# Substitutions in a minibinder against a Bacillus group-specific protein

A tryptophan, set beside a tyrosine on a helix, marked the site on the Bacillus group-specific protein that this 75-residue minibinder was modelled to cover. All structures and binding outcomes described here came from a model that predicts structure, and none was measured at the bench.

Target sequence: MKIPPHITGLKAIHLNSHNENETKRIFYDVLRTCKFKIVEWIQPHYPKNFFEVIVIIDDKEFIILLHEFYPFLAFADKNVEGKIIFSFIDMPILESEFEAYYQVLSKAYLEKPFIPREHNLTEEELKDAKYWRPENIGEVIFNVWD

Starting binder: SLTPTEHQQQVNIYTYLYKKMPKRGGYLEQIRQLIRELAKAKPQDQERIIEEIRFLFRKMRAEEIAEAEAEELNQ

In silico complex, binder last:
């Protein structure tokens, strides 16, 4: 997949965020069906461009990431305190249910090196990428650059 | 207003960005102090401190971009 323009949220005024009620309905339906419980909804606050949904099953917590503007969804291990960089994982059971609504991004894809010419970032986003030097695609898509 | 989790995330995000910056420009100590103030801030002060951090980040990056552009013109 090529990363689309405005993925970072920079000048994303023509992009719409997800409908909150519809998003919550989808997540509750999928997670209840798979016996996962929602622990916390964490909103995107500038400069963060994604939602975090902390979930639990069998006393194990992990994070569902949803991009603010694009229907890109991913799974990650619960971060250790203070960490911003995610350890992405694959959740095949949840992937199959969420694919009706979102494009689920795999660990393998998200961990690929970011090569700017392979994607569709805006010129301003390319300047930000040069400044912040992301290591992989996941850091560009689920982004905290200011 | 920010929840306690969202407040802690803002502290963590700006701490991460501070450490990752190329360490150019003259605002680094001011940014560091504002992040420390944010970590201790009461709810009514959090948004103001975040906006001050954002302003300094943007100002520092604008100066770095202007310096880089000036360097290219001199080649």
């Amino acid at each position: 997949m090529k990363i689309p323009p405005h993925i970072t949220g920079l000048k994303a005024i023509h992009l719409n965020s997800h409908n909150e009620n519809e998003t919550k309905r989808i997540f509750y339906d999928v997670l209840r069906t798979c016996k996962f419980k929602i622990v916390e909804w964490i909103q995107p606050h500038y400069p963060k461009n994604f939602f975090e949904v902390i979930v639990i099953i069998d006393d194990k917590e992990f994070i569902i990431l949803l991009h603010e503007f694009y229907p890109f969804l991913a799974f990650a291990d619960k971060n250790v305190e203070g960490k911003i960089i995610f350890s992405f994982i694959d959740m095949p059971i949840l992937e199959s249910e969420f694919e009706a609504y979102y494009q689920v991004l795999s660990k393998a894809y998200l961990e690929k090196p970011f090569i700017p010419r392979e994607h569709n970032l805006t010129e301003e986003e390319l300047k930000d990428a040069k400044y912040w030097r992301p290591e992989n695609i996941g850091e560009v898509i689920f982004n905290v650059w200011d | 207003s920010l929840t306690p989790t969202e407040h802690q995330q803002q502290v963590n995000i700006y701490t991460y960005l501070y450490k990752k910056m190329p360490k150019r420009g003259g605002y680094l100590e001011q940014i560091r102090q504002l992040i420390r103030e944010l970590a201790k801030a009461k709810p009514q002060d959090q948004e103001r401190i975040i906006e001050e951090i954002r302003f300094l980040f943007r100002k520092m990056r604008a100066e770095e971009i202007a310096e880089a552009e000036a360097e290219e013109l001199n080649q």

At the start, the binder's first helix ran from target Glu40 and His45, past Ile84 and Val144, to that tryptophan, Trp132. The following loop and the third helix met the neighbouring target Tyr131. Each step altered the running best and was compared with it.

## Step 1: Met60→Lys and Arg61→Lys

In the binder's third helix, Met60 had no lasting contact, while Arg61 formed a salt bridge with target Asp128 and touched Tyr131, Trp132 and Asp146. The variant was a better predicted binder, and both substitutions were kept. Lys61 retained the salt bridge and a hydrogen bond to the target Asp146 backbone, while Lys60 only grazed Tyr131. These contacts did not explain the gain.

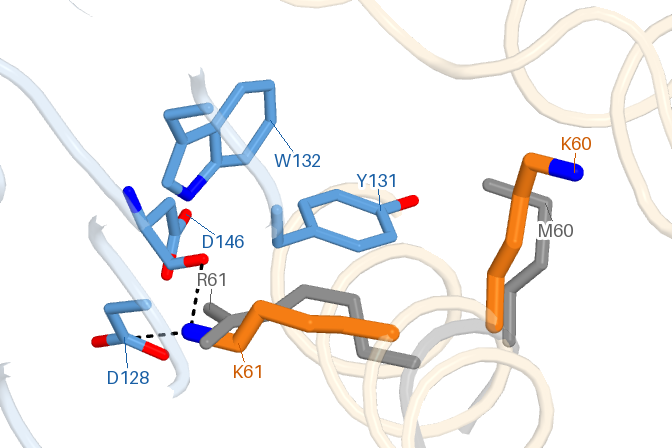
Arg61→Lys and Met60→Lys near target Asp128, Tyr131, Trp132 and Asp146, with old side chains gray, new ones orange and target residues blue. Only one of the repeated predictions is pictured each time, with dashes for its possible hydrogen bonds; the description keeps to bonds found in a majority of the models.

## Step 2: Leu17→Asn

Leu17, on the binder's first helix, rested against target Trp132. With asparagine there, predicted affinity fell sharply. The model found no reliable placement for the binder, possibly because a small polar amide is costly to bury against an aromatic ring.

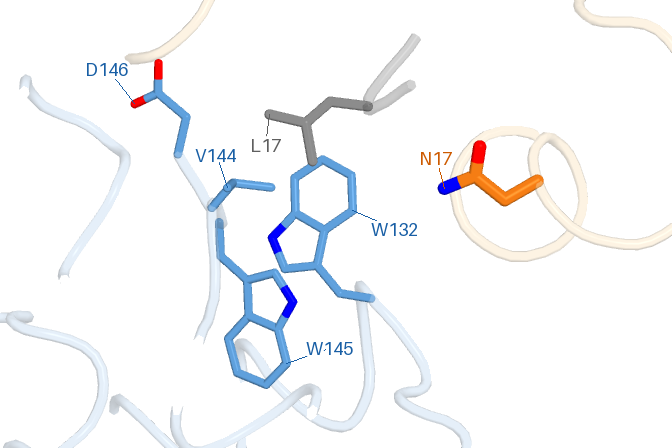
Leu17→Asn, overlaid on the earlier pose, near target Trp132 and Val144.

## Step 3: Leu17→Phe and Ile65→Val

Binder Leu17 touched target Trp132, and Ile65, in the third helix, touched target Lys127. Replacing both gave a poorer predicted binder. Phe17 reached target Trp132, Val144, Trp145 and Asp146, and Val65 brushed Tyr131, but binder Tyr14, Met21 and Pro22 each lost a contact. The ring may have displaced its neighbours, although neither substitution was tested alone.

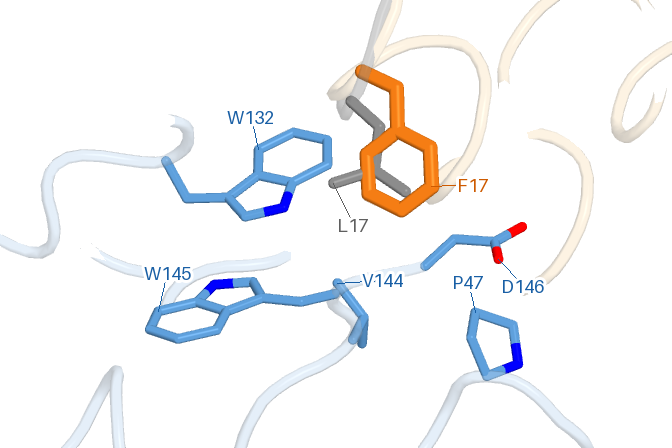
Leu17→Phe among target Trp132, Val144, Trp145 and Asp146.

## Step 4: Thr5→Val and Leu17→Thr

Early in the binder's first helix, Thr5 hydrogen-bonded to target Glu40 and touched Ile42; further along, Leu17 met target Trp132. Predicted affinity fell steeply, and no dependable complex emerged. Valine lacks the hydroxyl for that bond, and threonine offers less nonpolar surface than leucine, so either could have contributed.

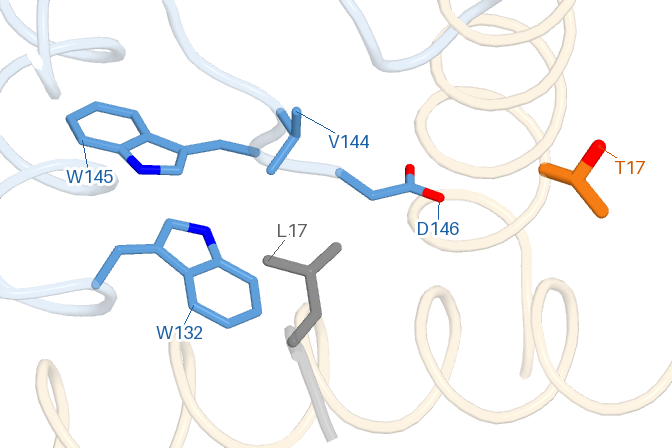
Leu17→Thr, overlaid on the earlier pose, beside target Trp132 and Val144.

## Step 5: Tyr16→Ile and Glu69→Trp

Binder Tyr16 lay across target Ile84, Ile85 and Val144, while Glu69, in the third helix, paired with target Lys127. This variant was a much poorer predicted binder. Ile16 touched only target Lys83 and Ile84, and Trp69 found no lasting partner. Reduced hydrophobic cover, the lost salt bridge or both may have been responsible.

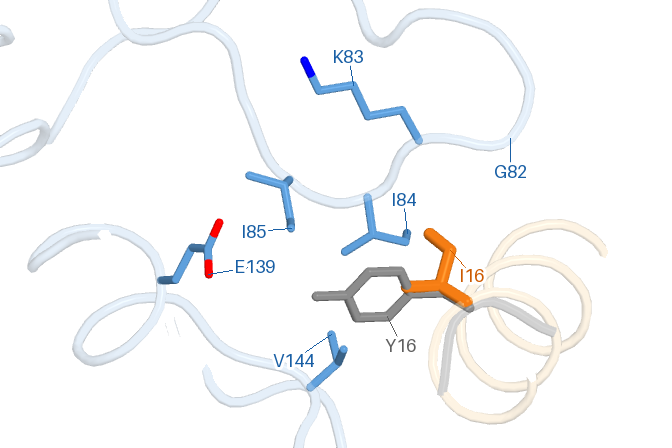
Tyr16→Ile near target Lys83, Ile84, Ile85 and Val144.

## Step 6: Leu17→Tyr

Tyrosine replaced the binder leucine facing target Trp132. Predicted affinity was about level, and the running best kept leucine. Tyr17 held on to Trp132 and hydrogen-bonded to the backbone of target Val144 and Asp146, but binder Tyr14 lost its hold on Asp146. Gains and losses appeared to cancel.

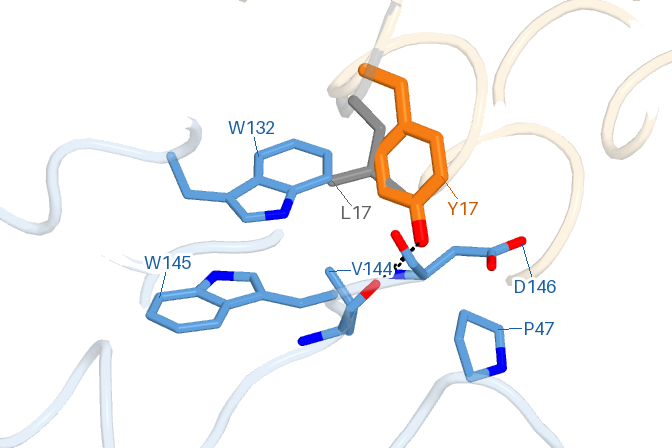
Leu17→Tyr among target Trp132, Val144 and Asp146.

## Step 7: Lys20→Leu

At the end of the binder's first helix, Lys20 leaned on target Trp132 and hydrogen-bonded to the backbone there and at Arg133. Leucine left predicted affinity essentially unchanged and was not adopted. It preserved only the packing, suggesting that the bonds added little or that a more hydrophobic contact made up for them.

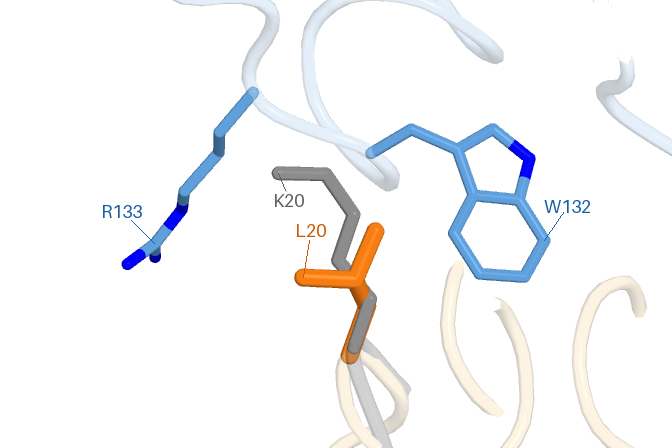
Lys20→Leu beside target Trp132 and Arg133.

## Step 8: Gln9→Asp and Pro22→Leu

Binder Gln9, in the first helix, hydrogen-bonded to target Lys48 and Glu52, and the loop residue Pro22 touched target Tyr131. Predicted affinity rose, making this variant the running best. Asp9 formed a salt bridge with Lys48, though close to the like-charged Glu52. Leu22 made no lasting contact, and binder Arg24 engaged Tyr131 instead. The new charge pair was a plausible cause, but was never isolated.

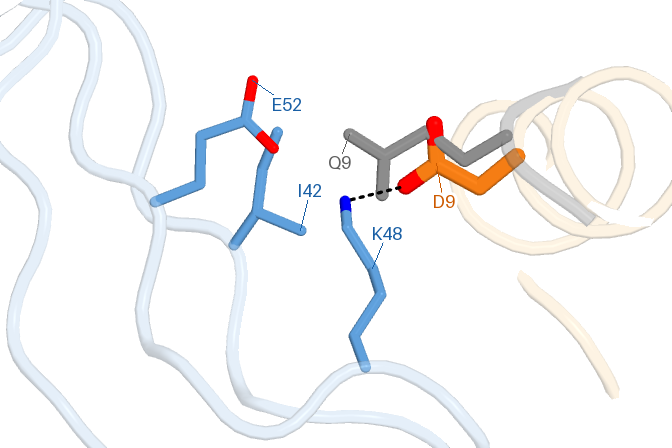
Gln9→Asp near target Ile42, Lys48 and Glu52.

## Step 9: Leu22→Pro and Glu64→Asp

Binder Leu22 had no steady partner, whereas Glu64, in the third helix, touched and hydrogen-bonded to target Tyr131. The result was a better predicted binder, and both substitutions were carried forward. The restored proline met Tyr131 again, Asp64 kept the glutamate's interactions, and binder Asp9 gained a hydrogen bond to target His45. Together, the substitutions may have enclosed Tyr131 more snugly.

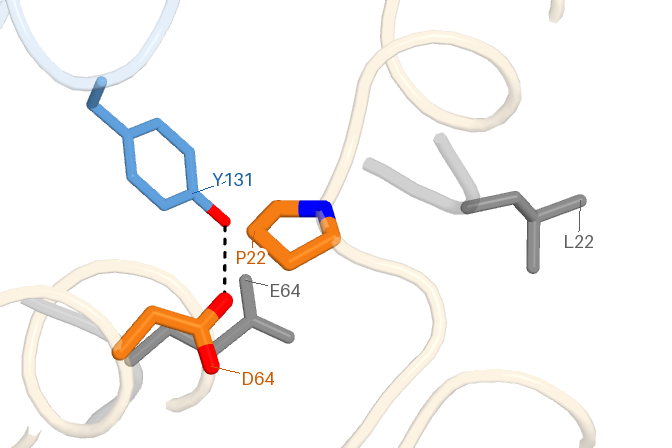
Glu64→Asp and Leu22→Pro around target Tyr131.

## Step 10: Pro22→Trp and Arg58→Phe

Binder Pro22 sat against target Tyr131, while Arg58, in the third helix, had no persistent contact. Predicted affinity fell. Trp22 stayed on Tyr131 and bonded to its backbone, Phe58 remained unengaged, and binder Asp9 lost target His45. The contacts did not show which substitution was costly.

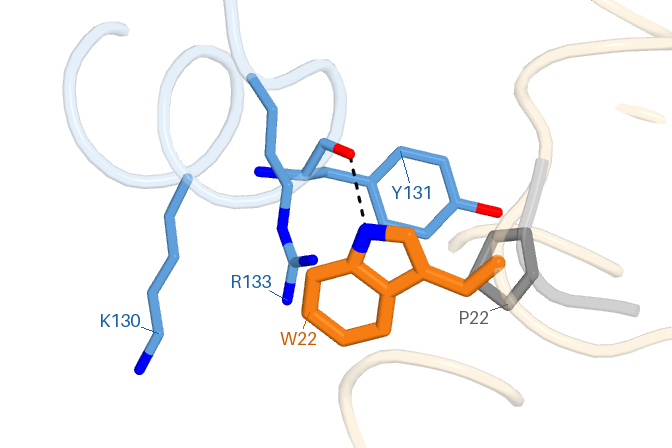
Pro22→Trp near target Lys130, Tyr131 and Arg133.

## Step 11: Leu17→Arg and Met21→Arg

Binder Leu17 and the loop residue Met21 both bordered target Trp132. Two arginines made a far poorer predicted binder, which could not be positioned with confidence. Placing charges where nonpolar side chains had covered the ring was probably unfavourable.

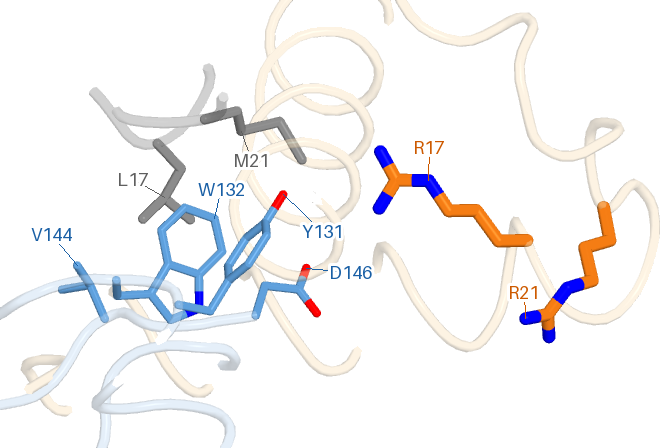
Met21→Arg and Leu17→Arg, overlaid on the earlier pose, near target Tyr131 and Trp132.

## Step 12: Tyr16→Ala and Leu17→Ala

Binder Tyr16 covered target Ile84, Ile85 and Val144, and Leu17 adjoined target Trp132. Predicted affinity fell when both were trimmed. Ala16 reached only Ile84, while Ala17 still touched Trp132. The loss was milder than with Asn17 alone, perhaps because alanine favours helices and buries no polar group.

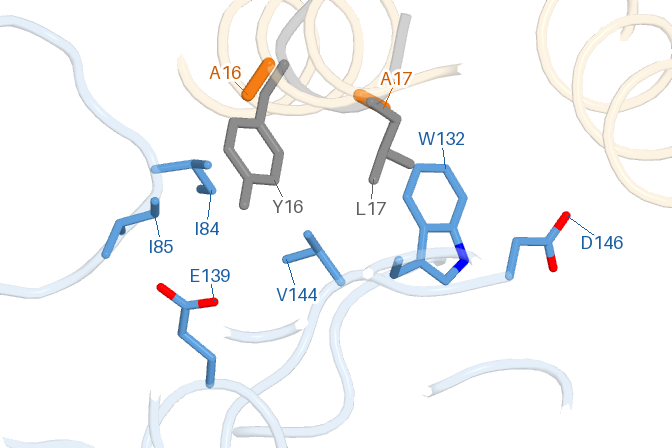
Tyr16→Ala and Leu17→Ala near target Ile84, Ile85, Trp132 and Val144.

## Step 13: Phe57→Val

Phe57, in the binder's third helix, pressed against target Trp132. Valine gave a better predicted binder and entered the running best. It only skimmed target Trp132 and Asp146, but binder Met21 now reached target Tyr131, and binder Arg58 reached Asp146. Removing the bulky ring may have let these neighbours settle closer.

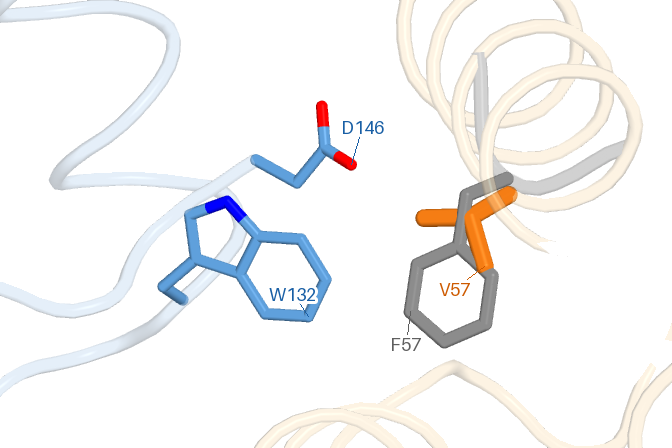
Phe57→Val beside target Trp132 and Asp146.

## Step 14: Tyr16→Phe and Leu17→Lys

Binder Tyr16 still spanned target Ile84, Ile85 and Val144, with Leu17 on target Trp132. A large fall in predicted affinity followed, and the binder's position became uncertain. A charge at position 17 seemed a likelier cause than the missing hydroxyl at 16, though the two were not separated.

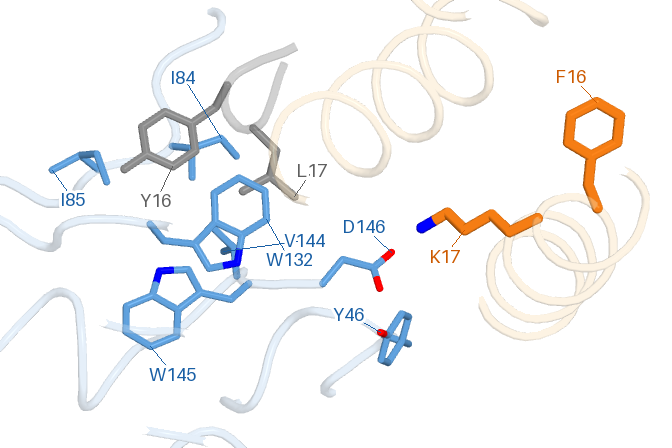
Tyr16→Phe and Leu17→Lys, overlaid on the earlier pose, near target Ile84, Ile85 and Trp132.

## Step 15: Met21→Asp

From the binder's loop, Met21 lay against both target Tyr131 and Trp132. The aspartate variant was a poorer predicted binder. Asp21 hydrogen-bonded to Tyr131 but covered neither ring, and that bond apparently could not replace the nonpolar contact.

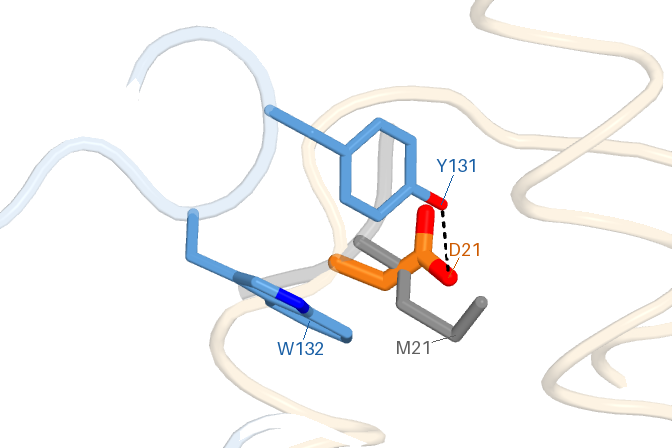
Met21→Asp beside target Tyr131 and Trp132.

## Step 16: Leu17→Ser

Serine took the place of binder Leu17 against target Trp132. Predicted affinity fell heavily, leaving no trustworthy arrangement of the two chains. As with asparagine, a small polar side chain seemed ill suited to this surface.

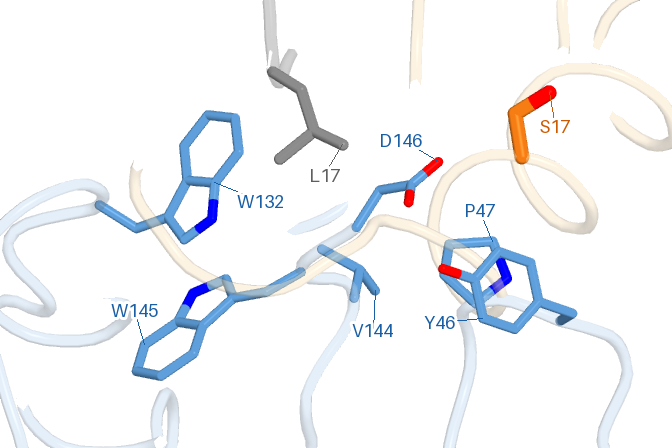
Leu17→Ser, overlaid on the earlier pose, near target Trp132, Val144 and Asp146.

## Step 17: Tyr14→Lys and Tyr16→Leu

In the binder's first helix, Tyr14 touched and hydrogen-bonded to target Asp146, while Tyr16 covered target Ile84, Ile85 and Val144. The pair yielded a much poorer predicted binder with no well-defined placement. Lysine could in principle pair with aspartate, but losing both rings may have removed too much packing surface.

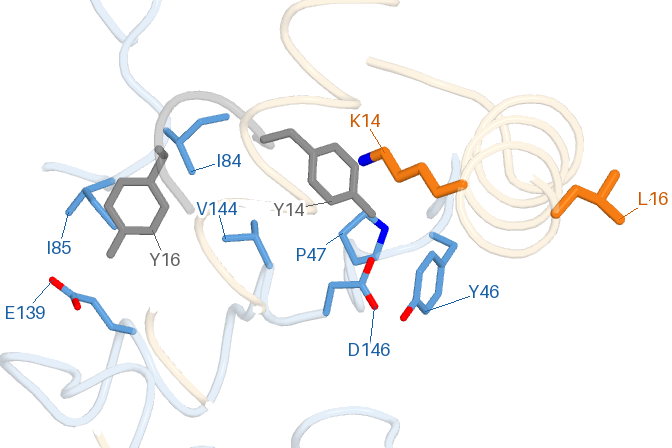
Tyr16→Leu and Tyr14→Lys, overlaid on the earlier pose, near target Ile84, Val144 and Asp146.

## Step 18: Tyr16→His

Histidine replaced binder Tyr16 over target Ile84, Ile85 and Val144. The variant was a comparable predicted binder, and tyrosine stayed. His16 kept both isoleucines without reaching Val144, suggesting that a smaller flat ring sufficed.

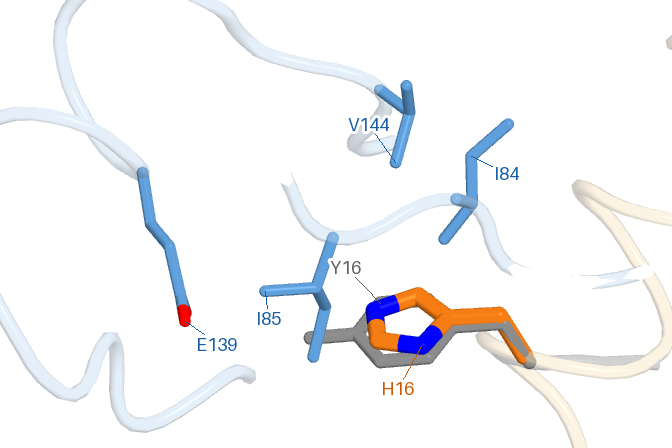
Tyr16→His near target Ile84, Ile85, Glu139 and Val144.

## Step 19: Asn12→Ala and Pro22→Leu

Binder Asn12, in the first helix, touched target Gly82 and Ile84, and Pro22 touched target Tyr131. Predicted affinity fell sharply. Both new residues kept those contacts, although binder Lys20 lost a backbone hydrogen bond to target Arg133 and binder Met21 left Tyr131. The loop may have shifted, but these small changes hardly explained so large a fall.

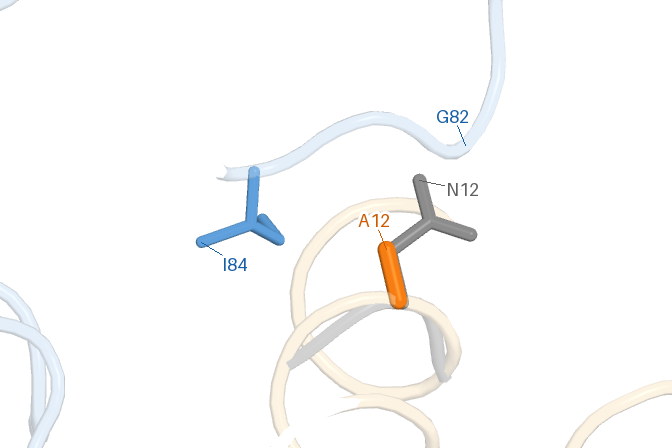
Asn12→Ala beside target Gly82 and Ile84.

## The overall best design

The variant from step 13 ranked highest and was a far better predicted binder than the start. It carried Gln9→Asp, Phe57→Val, Met60→Lys, Arg61→Lys and Glu64→Asp, and its interface was modelled with confidence.

Final binder: SLTPTEHQDQVNIYTYLYKKMPKRGGYLEQIRQLIRELAKAKPQDQERIIEEIRFLVRKKKAEDIAEAEAEELNQ

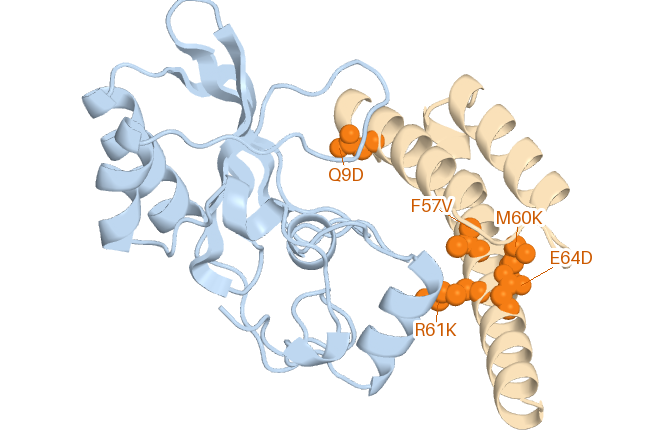
The final complex, with the target pale blue, the binder pale orange and side chains that differ from the start as orange spheres.

## What the predictions favoured

The predictions favoured nonpolar cover for target Tyr131 and Trp132, supplied by binder Leu17, Met21 and Pro22. Tyrosine was tolerated at position 17, and valine outranked phenylalanine at the nearby position 57. Over target Ile84 and Ile85, binder position 16 was served about equally by tyrosine or histidine.

Polar partners surrounded this core. Binder Asp9, Lys61 and Glu69 complemented the charges of target Lys48, Asp128 and Lys127, respectively, while binder Thr5, Tyr14 and Asp64 hydrogen-bonded to target Glu40, Asp146 and Tyr131. These positions changed only in paired substitutions, so their individual worth remained uncertain.

The clearest things to avoid were small polar residues at binder position 17 and aspartate at 21. Paired substitutions also argued against positive charge at 17 and aliphatic side chains at 16. Extra contacts from a larger side chain did not by themselves make a better predicted binder.